Engineer: Which surface of the target does the binder cover?

Analyst: A mostly helical patch, with adjoining loops, on shikimate kinase from Chloroflexota. The structures and binding effects here all come from prediction, not from laboratory tests.

Engineer: The target sequence is: MSLPSIVLIGPSKAGKTTLARALGEATGWPWLDLDKLRWDYYAEIGYDPALADAHRRHGGIVELAQYWRPFDVYGVERVLHDYPTGHVIAFGAGHSYYDAPGLFRRARKALAPFPHVILLLPSPDIVVSAAELERRLRESEPDMEEISIRGIMAMNRTFLTHPSNARLAKRTVYTLGKSIDELVTELLYGRK

The starting design, a 64-residue minibinder, is: EYEPITQDDIDMLAYIYKQAFGGDSDDDDDDNEFRILHFLNTLDYLEKRLGKENARKALKLAIK

Folding the sequences together gives this model.
Amino acid sequence: MSLPSIVLIGPSKAGKTTLARALGEATGWPWLDLDKLRWDYYAEIGYDPALADAHRRHGGIVELAQYWRPFDVYGVERVLHDYPTGHVIAFGAGHSYYDAPGLFRRARKALAPFPHVILLLPSPDIVVSAAELERRLRESEPDMEEISIRGIMAMNRTFLTHPSNARLAKRTVYTLGKSIDELVTELLYGRK
Amino acid sequence: EYEPITQDDIDMLAYIYKQAFGGDSDDDDDDNEFRILHFLNTLDYLEKRLGKENARKALKLAIK
């Protein structure tokens, strides 16, 4: 296993997990979901689930995400160190967003040796992207309370308008109107 | 056709404006590029949704 791992970044509901699974099937590579894997890494530096829950109860998903940022960048550093080759790694939406310059520089440094850091967005039109991500969220979570949807969509608008994702990405792929098979073909057999 | 201004639009813009230009701007001008770009991209997003006139109104309300 000598080829660099493929990293997928982007906002919530951009299709990172689905595409990572499909790329893993097409390449024969294991794929990783950092949203599931991160907790062991976070524990290494003192992540406190009770404090996280207090933040969520007090200020919702937005405040919880702020508590996560230092842990998120550590998780990025650790997963890329542990799986530098032969894997497809789906980042969580917060793993590619850093407003604090020091945290952003750590993420950029960790991603620098990876030639395949792919940002997934629905559309080059940010208004179309925001609307499509909301539609996907509402379809996949029909029982979610409106306050929770608004919180997630507020974070997604931040992920779309903030430069972090664009500056970390080495390639952007637009997904609206494309099947998973088309996306896999584009990524594996299209031009670099 | 443009959408009406919402309170969420005003609140978003107020927060992002404060991050870019508020409070402790004396210390990190070289490192503040992302917050300024975030603000400018948010204005562009609002102009596309609300039209230029209403985006300007939202900004005035946000920076009260």
């Amino acid at each position: 296993m000598s080829l660099p791992s493929i990293v997928l970044i982007g906002p919530s509901k951009a299709g990172k997990t689905t595409l990572a699974r499909a790329l893993g099937e097409a390449t024969g590579w294991p794929w990783l979901d950092l949203d599931k894997l991160r907790w062991d890494y976070y524990a290494e530096i003192g992540y406190d689930p009770a404090l996280a829950d207090a933040h969520r109860r007090h200020g919702g998903i937005v405040e919880l995400a702020q508590y996560w940022r230092p842990f998120d960048v550590y998780g990025v550093e650790r997963v890329l160190h542990d799986y530098p080759t032969g894997h497809v790694i789906a980042f969580g939406a917060g793993h590619s967003y850093y407003d604090a310059p020091g945290l952003f520089r750590r993420a950029r440094k960790a991603l620098a040796p990876f030639p395949h850091v792919i940002l997934l967005l629905p559309s080059p039109d940010i208004v179309v992207s925001a609307a499509e991500l909301e539609r996907r969220l509402r379809e996949s979570e029909p029982d979610m309370e409106e306050i929770s949807i608004r919180g997630i969509m507020a974070m997604n608008r931040t992920f779309l308008t903030h430069p972090s994702n664009a500056r970390l990405a080495k390639r952007t792929v637009y997904t609206l109107g494309k099947s998973i098979d088309e996306l896999v073909t584009e990524l594996l057999y299209g031009r670099k | 056709e443009y959408e009406p201004i919402t309170q969420d639009d005003i609140d978003m813009l107020a927060y992002i404006y404060k991050q870019a230009f508020g409070g402790d701007s004396d210390d990190d001008d070289d490192d503040n590029e992302f917050r300024i770009l975030h603000f400018l991209n948010t204005l562009d997003y609002l102009e596309k949704r609300l039209g230029k006139e209403n985006a300007r109104k939202a900004l005035k309300l946000a920076i009260k």

How do they meet?

Analyst: Mainly through the binder's second helix. Its Glu33 and Arg35 form salt bridges with the target's Arg167 and Asp99, and its Phe34 lies against Phe104, His162, Pro163, Ser164 and Arg167. Further along, the binder's His38 and Asn41 hydrogen-bond to Thr161, while its Tyr45, Lys48 and Arg49 gather around Val127.

Engineer: With that as the baseline, is the D8F/F34M/N41V mutant predicted to bind more tightly?

Analyst: No, far less tightly, and it cannot be placed reliably. Asp8, in the binder's first helix, only grazes the target's Arg150, but the other substitutions remove the Phe34 ring and the Asn41 amide that bonds to the target's backbone. Their effects cannot be separated here.

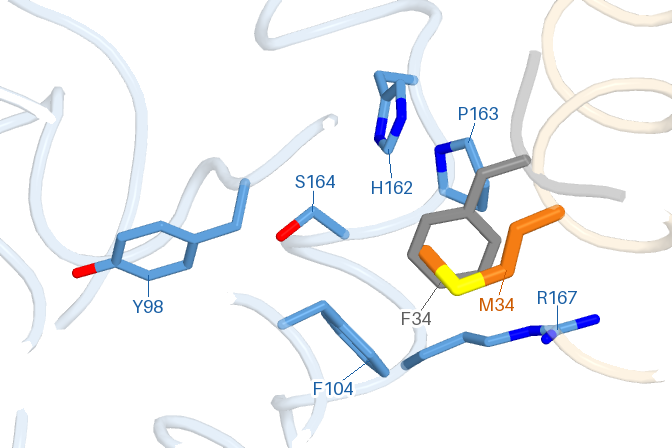
F34M near the target's Phe104, His162 and Pro163, with the old side chain gray, the new one orange and target residues blue. In every panel, a dashed line is a polar contact in that particular model; a bond that most other predictions lack is treated as absent in the text.

Engineer: Would F34M alone be expected to bind less well?

Analyst: Yes, less well. Methionine keeps most of the ring's contacts but loses the target's His162, and the binder's Arg35 loses its salt bridge to Asp99. In this setting, the flexible chain may support the helix less firmly than the ring.

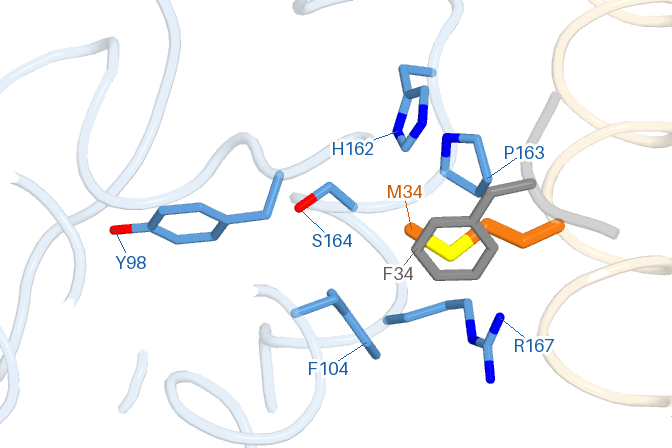
F34M among the target's Phe104, His162, Pro163 and Arg167.

Engineer: Where does R35A stand in predicted binding?

Analyst: Far behind the baseline, with no dependable placement. Alanine cannot pair with the target's Asp99, so that salt bridge appears to be an important anchor for this design.

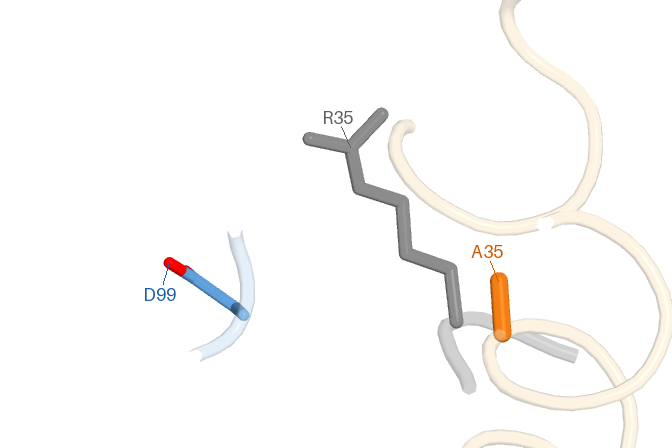
R35A beside the target's Asp99.

Engineer: How does E33D stack up in the predictions?

Analyst: Far behind, and its position on the target is uncertain. Aspartate keeps the charge but is one carbon shorter, perhaps too short to maintain the salt bridge with the target's Arg167.

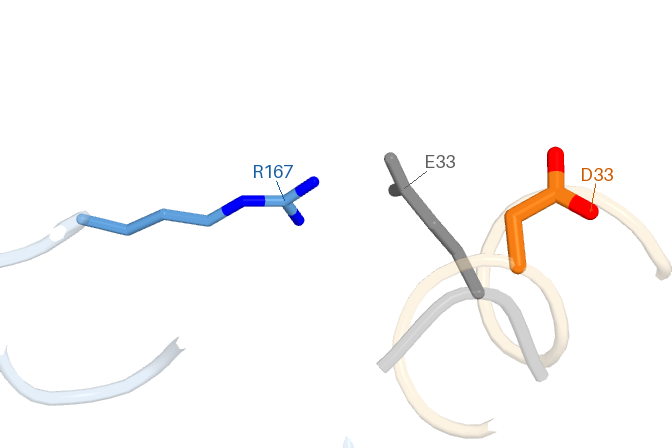
E33D beside the target's Arg167.

Engineer: Is predicted binding stronger or weaker for Q19R/D30E/D31M?

Analyst: Stronger, and this becomes the baseline. The binder's Gln19 and Asp30 have no steady contacts, whereas Arg19 reaches from the first helix to the target's Asp99, and Glu30 pairs with Arg108 and touches Phe104. Met31 extends the old contact with Pro101 to Ala100 and Phe104. The binder's Asp28, in a loop, also picks up Arg105. Longer side chains seem to bring complementary charges and nonpolar surface within reach, though no single substitution can take the credit.

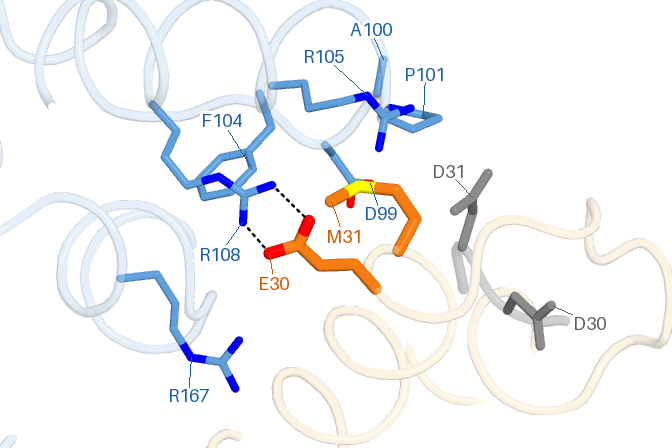
D31M and D30E near the target's Ala100, Pro101, Phe104 and Arg108.

Engineer: Is H38F a predicted upgrade?

Analyst: No, a large downgrade. Phenylalanine still rests against the target's Thr161 and His162 and adds Thr158, but it cannot make histidine's hydrogen bond to Thr161. The binder's Met31 also slips off Ala100. Extra nonpolar contact apparently fails to replace the polar bond.

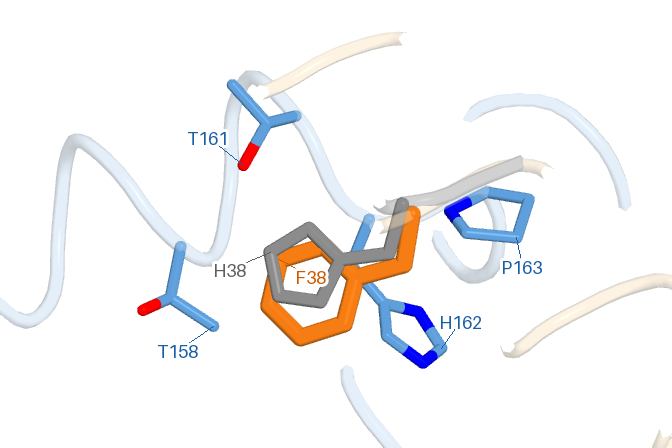
H38F near the target's Thr158, Thr161 and His162.

Engineer: Is E33D/F34W/K48L expected to bind more tightly?

Analyst: No, far less tightly. Tryptophan adds the target's Ser164 to the ring's contacts, and leucine sits against Val127 more fully than lysine. But Asp33 loses Arg167, and the binder's Glu30 and Met31 both leave Phe104. The short aspartate is a suspect, and the bulky tryptophan may also displace its neighbours.

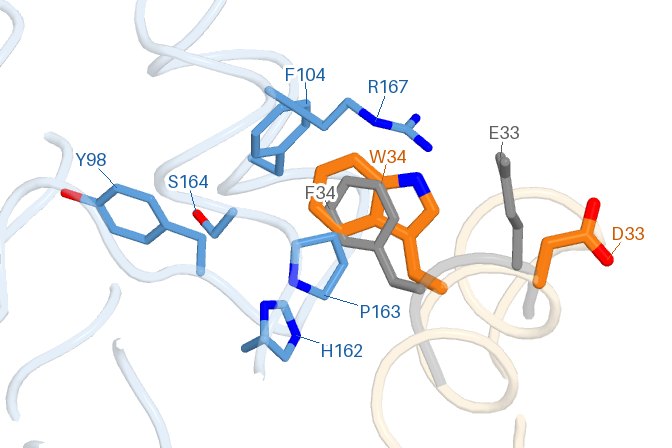
F34W and E33D near the target's Phe104, Pro163 and Arg167.

Engineer: Would E30Q/N41Q/K48H be predicted to bind less well?

Analyst: Yes, much less well, with no trustworthy arrangement to inspect. Gln30 lacks the charge to pair with the target's Arg108, and the longer Gln41 may misalign the bond to Thr161's backbone. The replaced Lys48 only brushes Val127. The blame cannot be divided.

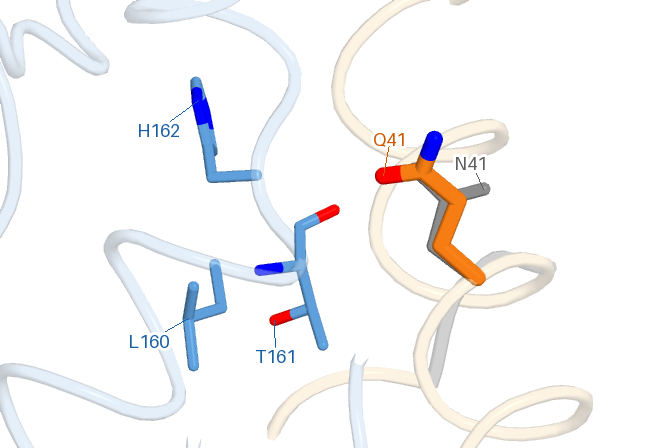
N41Q, with the mutant overlaid on the earlier design's pose, near the target's Leu160, Thr161 and His162.

Engineer: Where does F34M stand against the present baseline?

Analyst: Ahead in predicted binding, so it is carried forward. Methionine trades the target's His162 for Ser164 and retains Phe104, Pro163 and Arg167. The binder's Arg19 gains a hydrogen bond to Asp99's backbone and its Glu30 gains a salt bridge to Arg167, although its Leu37 leaves Pro163. The same substitution hurts the starting design, so its flexibility may pay off only when neighbouring anchors can use it.

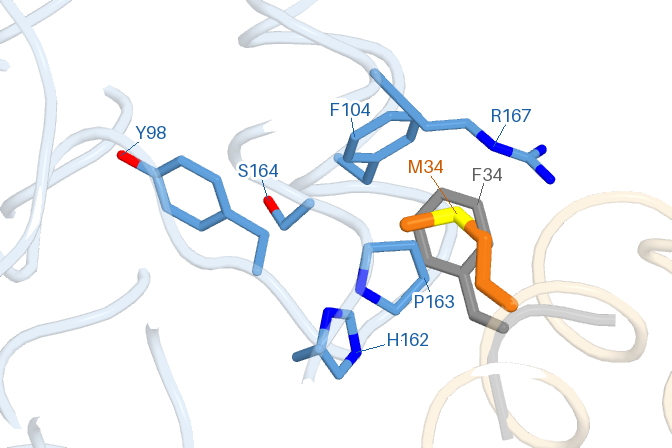
F34M near the target's Phe104, Pro163, Ser164 and Arg167.

Engineer: How does Y15F/N41D/T42A compare on modelled binding?

Analyst: Far behind. Asp41 still touches the target's Thr161 but loses the backbone hydrogen bond, plausibly because a carboxylate cannot donate one as an amide can. Binder position 15 has no steady contact either way, position 42 remains marginal, and Tyr45 gains the target's Ala130. N41D is the likeliest cause, but it is not isolated.

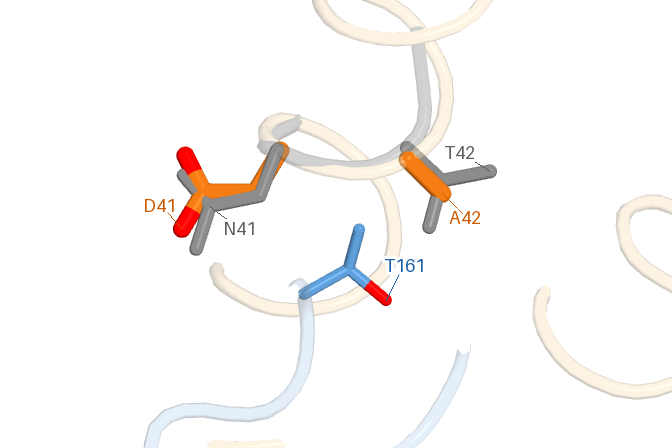
N41D and T42A beside the target's Thr161.

Engineer: Stronger or weaker for R19N/M31V/M34Q?

Analyst: Much weaker in the prediction, with no credible placement. Asn19 gives up the charge that pairs with the target's Asp99. Val31 has less reach across Ala100, Pro101 and Phe104, and Gln34 brings a polar group to Phe104 and Pro163. Any of these could contribute.

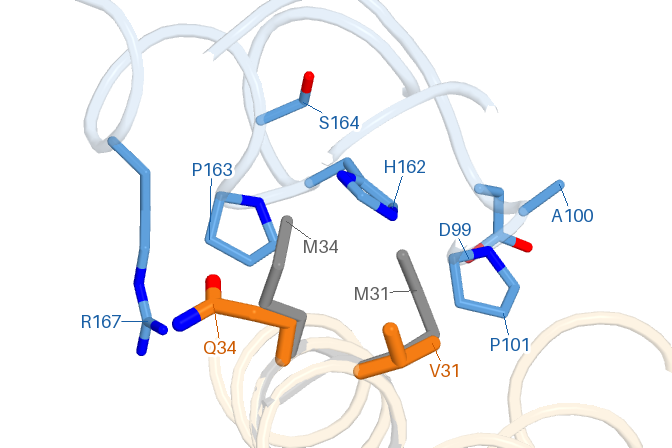
M34Q and M31V, with the mutant overlaid on the earlier design's pose, near the target's Ala100, Pro101 and Pro163.

Engineer: Is D44S an upgrade in predicted binding?

Analyst: No, a sideways move, so the baseline stays. Neither aspartate nor serine at this second-helix position touches the target consistently, which probably explains the tolerance.

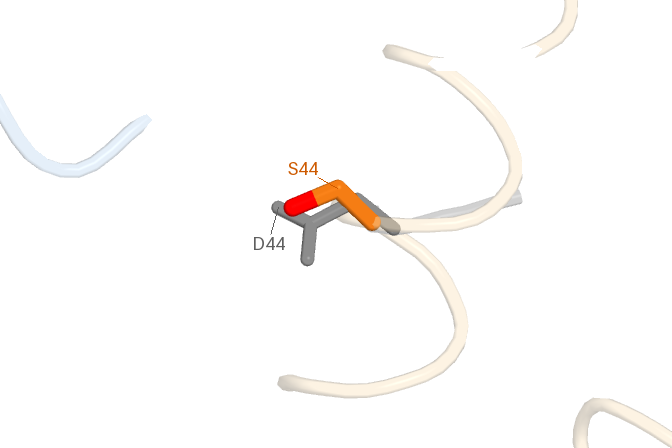
D44S, with no target residue close enough to be drawn.

Engineer: Is N32K/R35A/T42A expected to bind more tightly?

Analyst: No, about as tightly, and it is not adopted. Binder position 32 stays out of contact and 42 stays marginal. Ala35 loses the salt bridge and backbone hydrogen bond to the target's Asp99, but the binder's Tyr15 now hydrogen-bonds to Asp99, Arg19 lies against it, and Asp8 pairs with Arg157. These contacts may compensate, and the starting design has no Arg19 to fall back on.

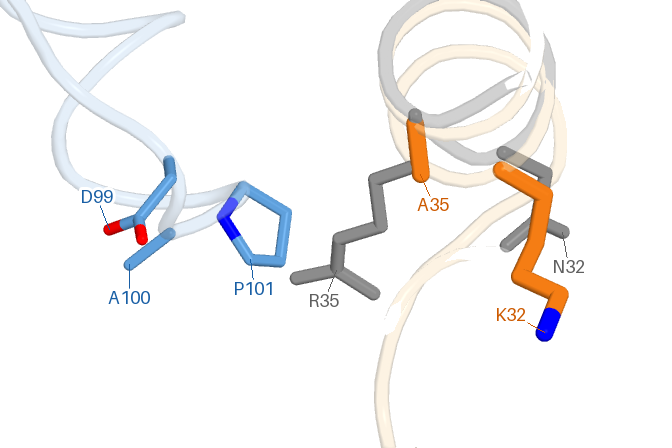
R35A and N32K near the target's Asp99, Ala100 and Pro101.

Engineer: Would T42A alone be predicted to bind less well?

Analyst: No, about as well, so Thr42 stays. Both side chains only skim the target's Thr161, suggesting that threonine's hydroxyl contributes little.

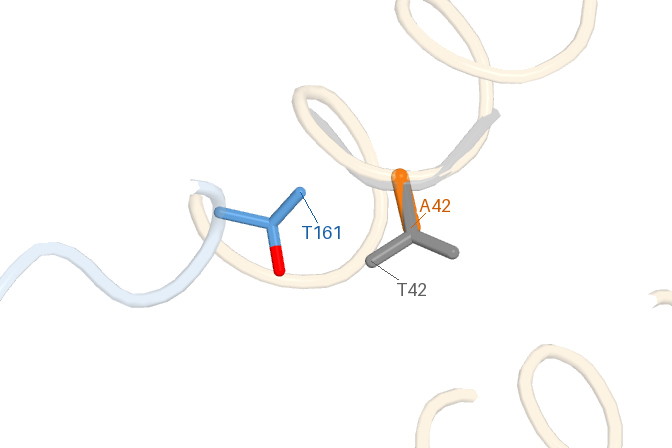
T42A beside the target's Thr161.

Engineer: Where does K48N stand in the predictions?

Analyst: Level with the baseline, which is kept. Lysine lies against the target's Val127 and the shorter asparagine hardly reaches it, so this edge contact seems dispensable.

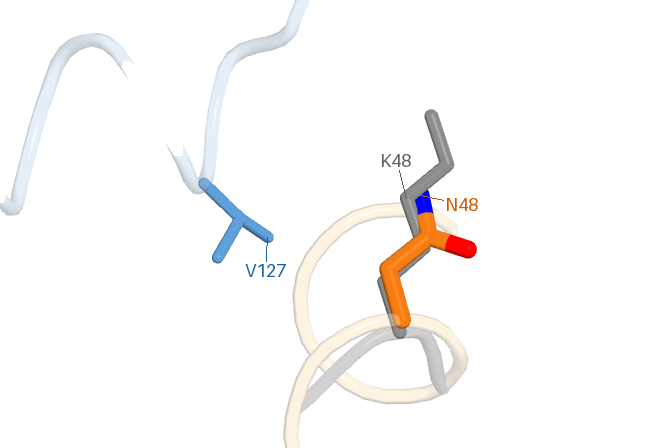
K48N beside the target's Val127.

Engineer: How does H38F stack up now that Met34 is present?

Analyst: Behind in predicted binding. The ring again adds the target's Thr158 and forfeits the hydrogen bond to Thr161. Seeing this in both backgrounds supports a need for histidine's polar ring.

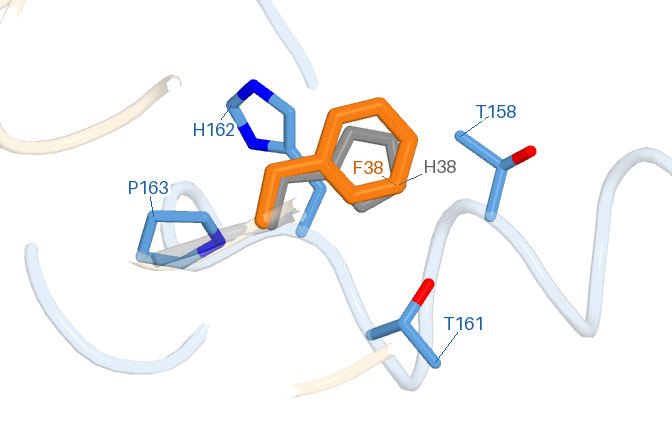
H38F among the target's Thr158, Thr161, His162 and Pro163.

Engineer: Is predicted binding stronger or weaker with E33Y?

Analyst: Neither; it is about equal, and Glu33 stays. Tyrosine replaces the salt bridge by resting against the target's Arg167, and the binder's Leu37 regains Pro163. Given the aspartate result, reach may matter more than charge here, especially with the binder's Glu30 also pairing with Arg167.

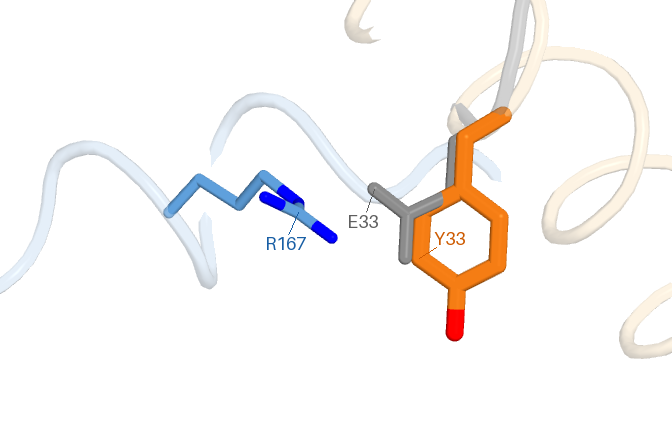
E33Y beside the target's Arg167.

Engineer: Which design is best overall?

Analyst: The one carrying Q19R/D30E/D31M/F34M. It is predicted to bind far better than the start, with a confidently modelled interface. Its sequence is: EYEPITQDDIDMLAYIYKRAFGGDSDDDDEMNEMRILHFLNTLDYLEKRLGKENARKALKLAIK

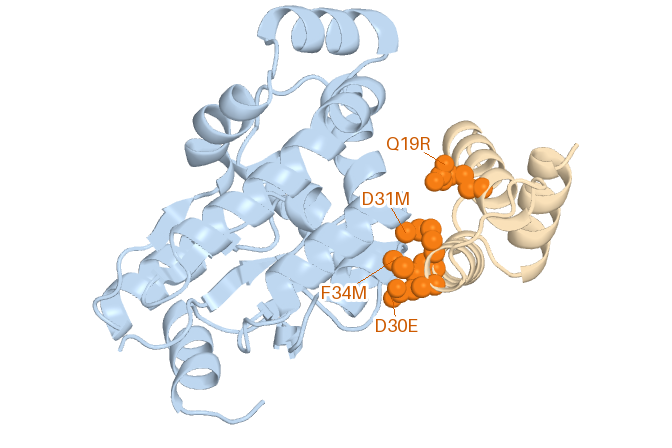
The whole final complex, with the target pale blue, the binder pale orange and side chains that differ from the start as orange spheres.

Engineer: What does this target want from a binder?

Analyst: The predictions favor complementary charges around a nonpolar patch. The binder's Arg19 and Arg35 meet the target's Asp99, while its Asp28, Glu30 and Glu33 face Arg105, Arg108 and Arg167. Between them, Met31 and Met34 cover Pro101, Phe104 and Pro163, although Met34 is favored only with Q19R/D30E/D31M in place.

They also favor keeping the binder's His38 and Asn41 as hydrogen-bond partners for the target's Thr161. Binder Tyr45 covers Ile126, Val127 and Arg157 but is never varied, and positions 42, 44 and 48 tolerate the smaller side chains tried. The predictions argue against phenylalanine at binder position 38, aspartate at 33, and leaving the target's Asp99 without a positive partner. Replacing Asn41 also looks risky, though that evidence comes only from combined substitutions.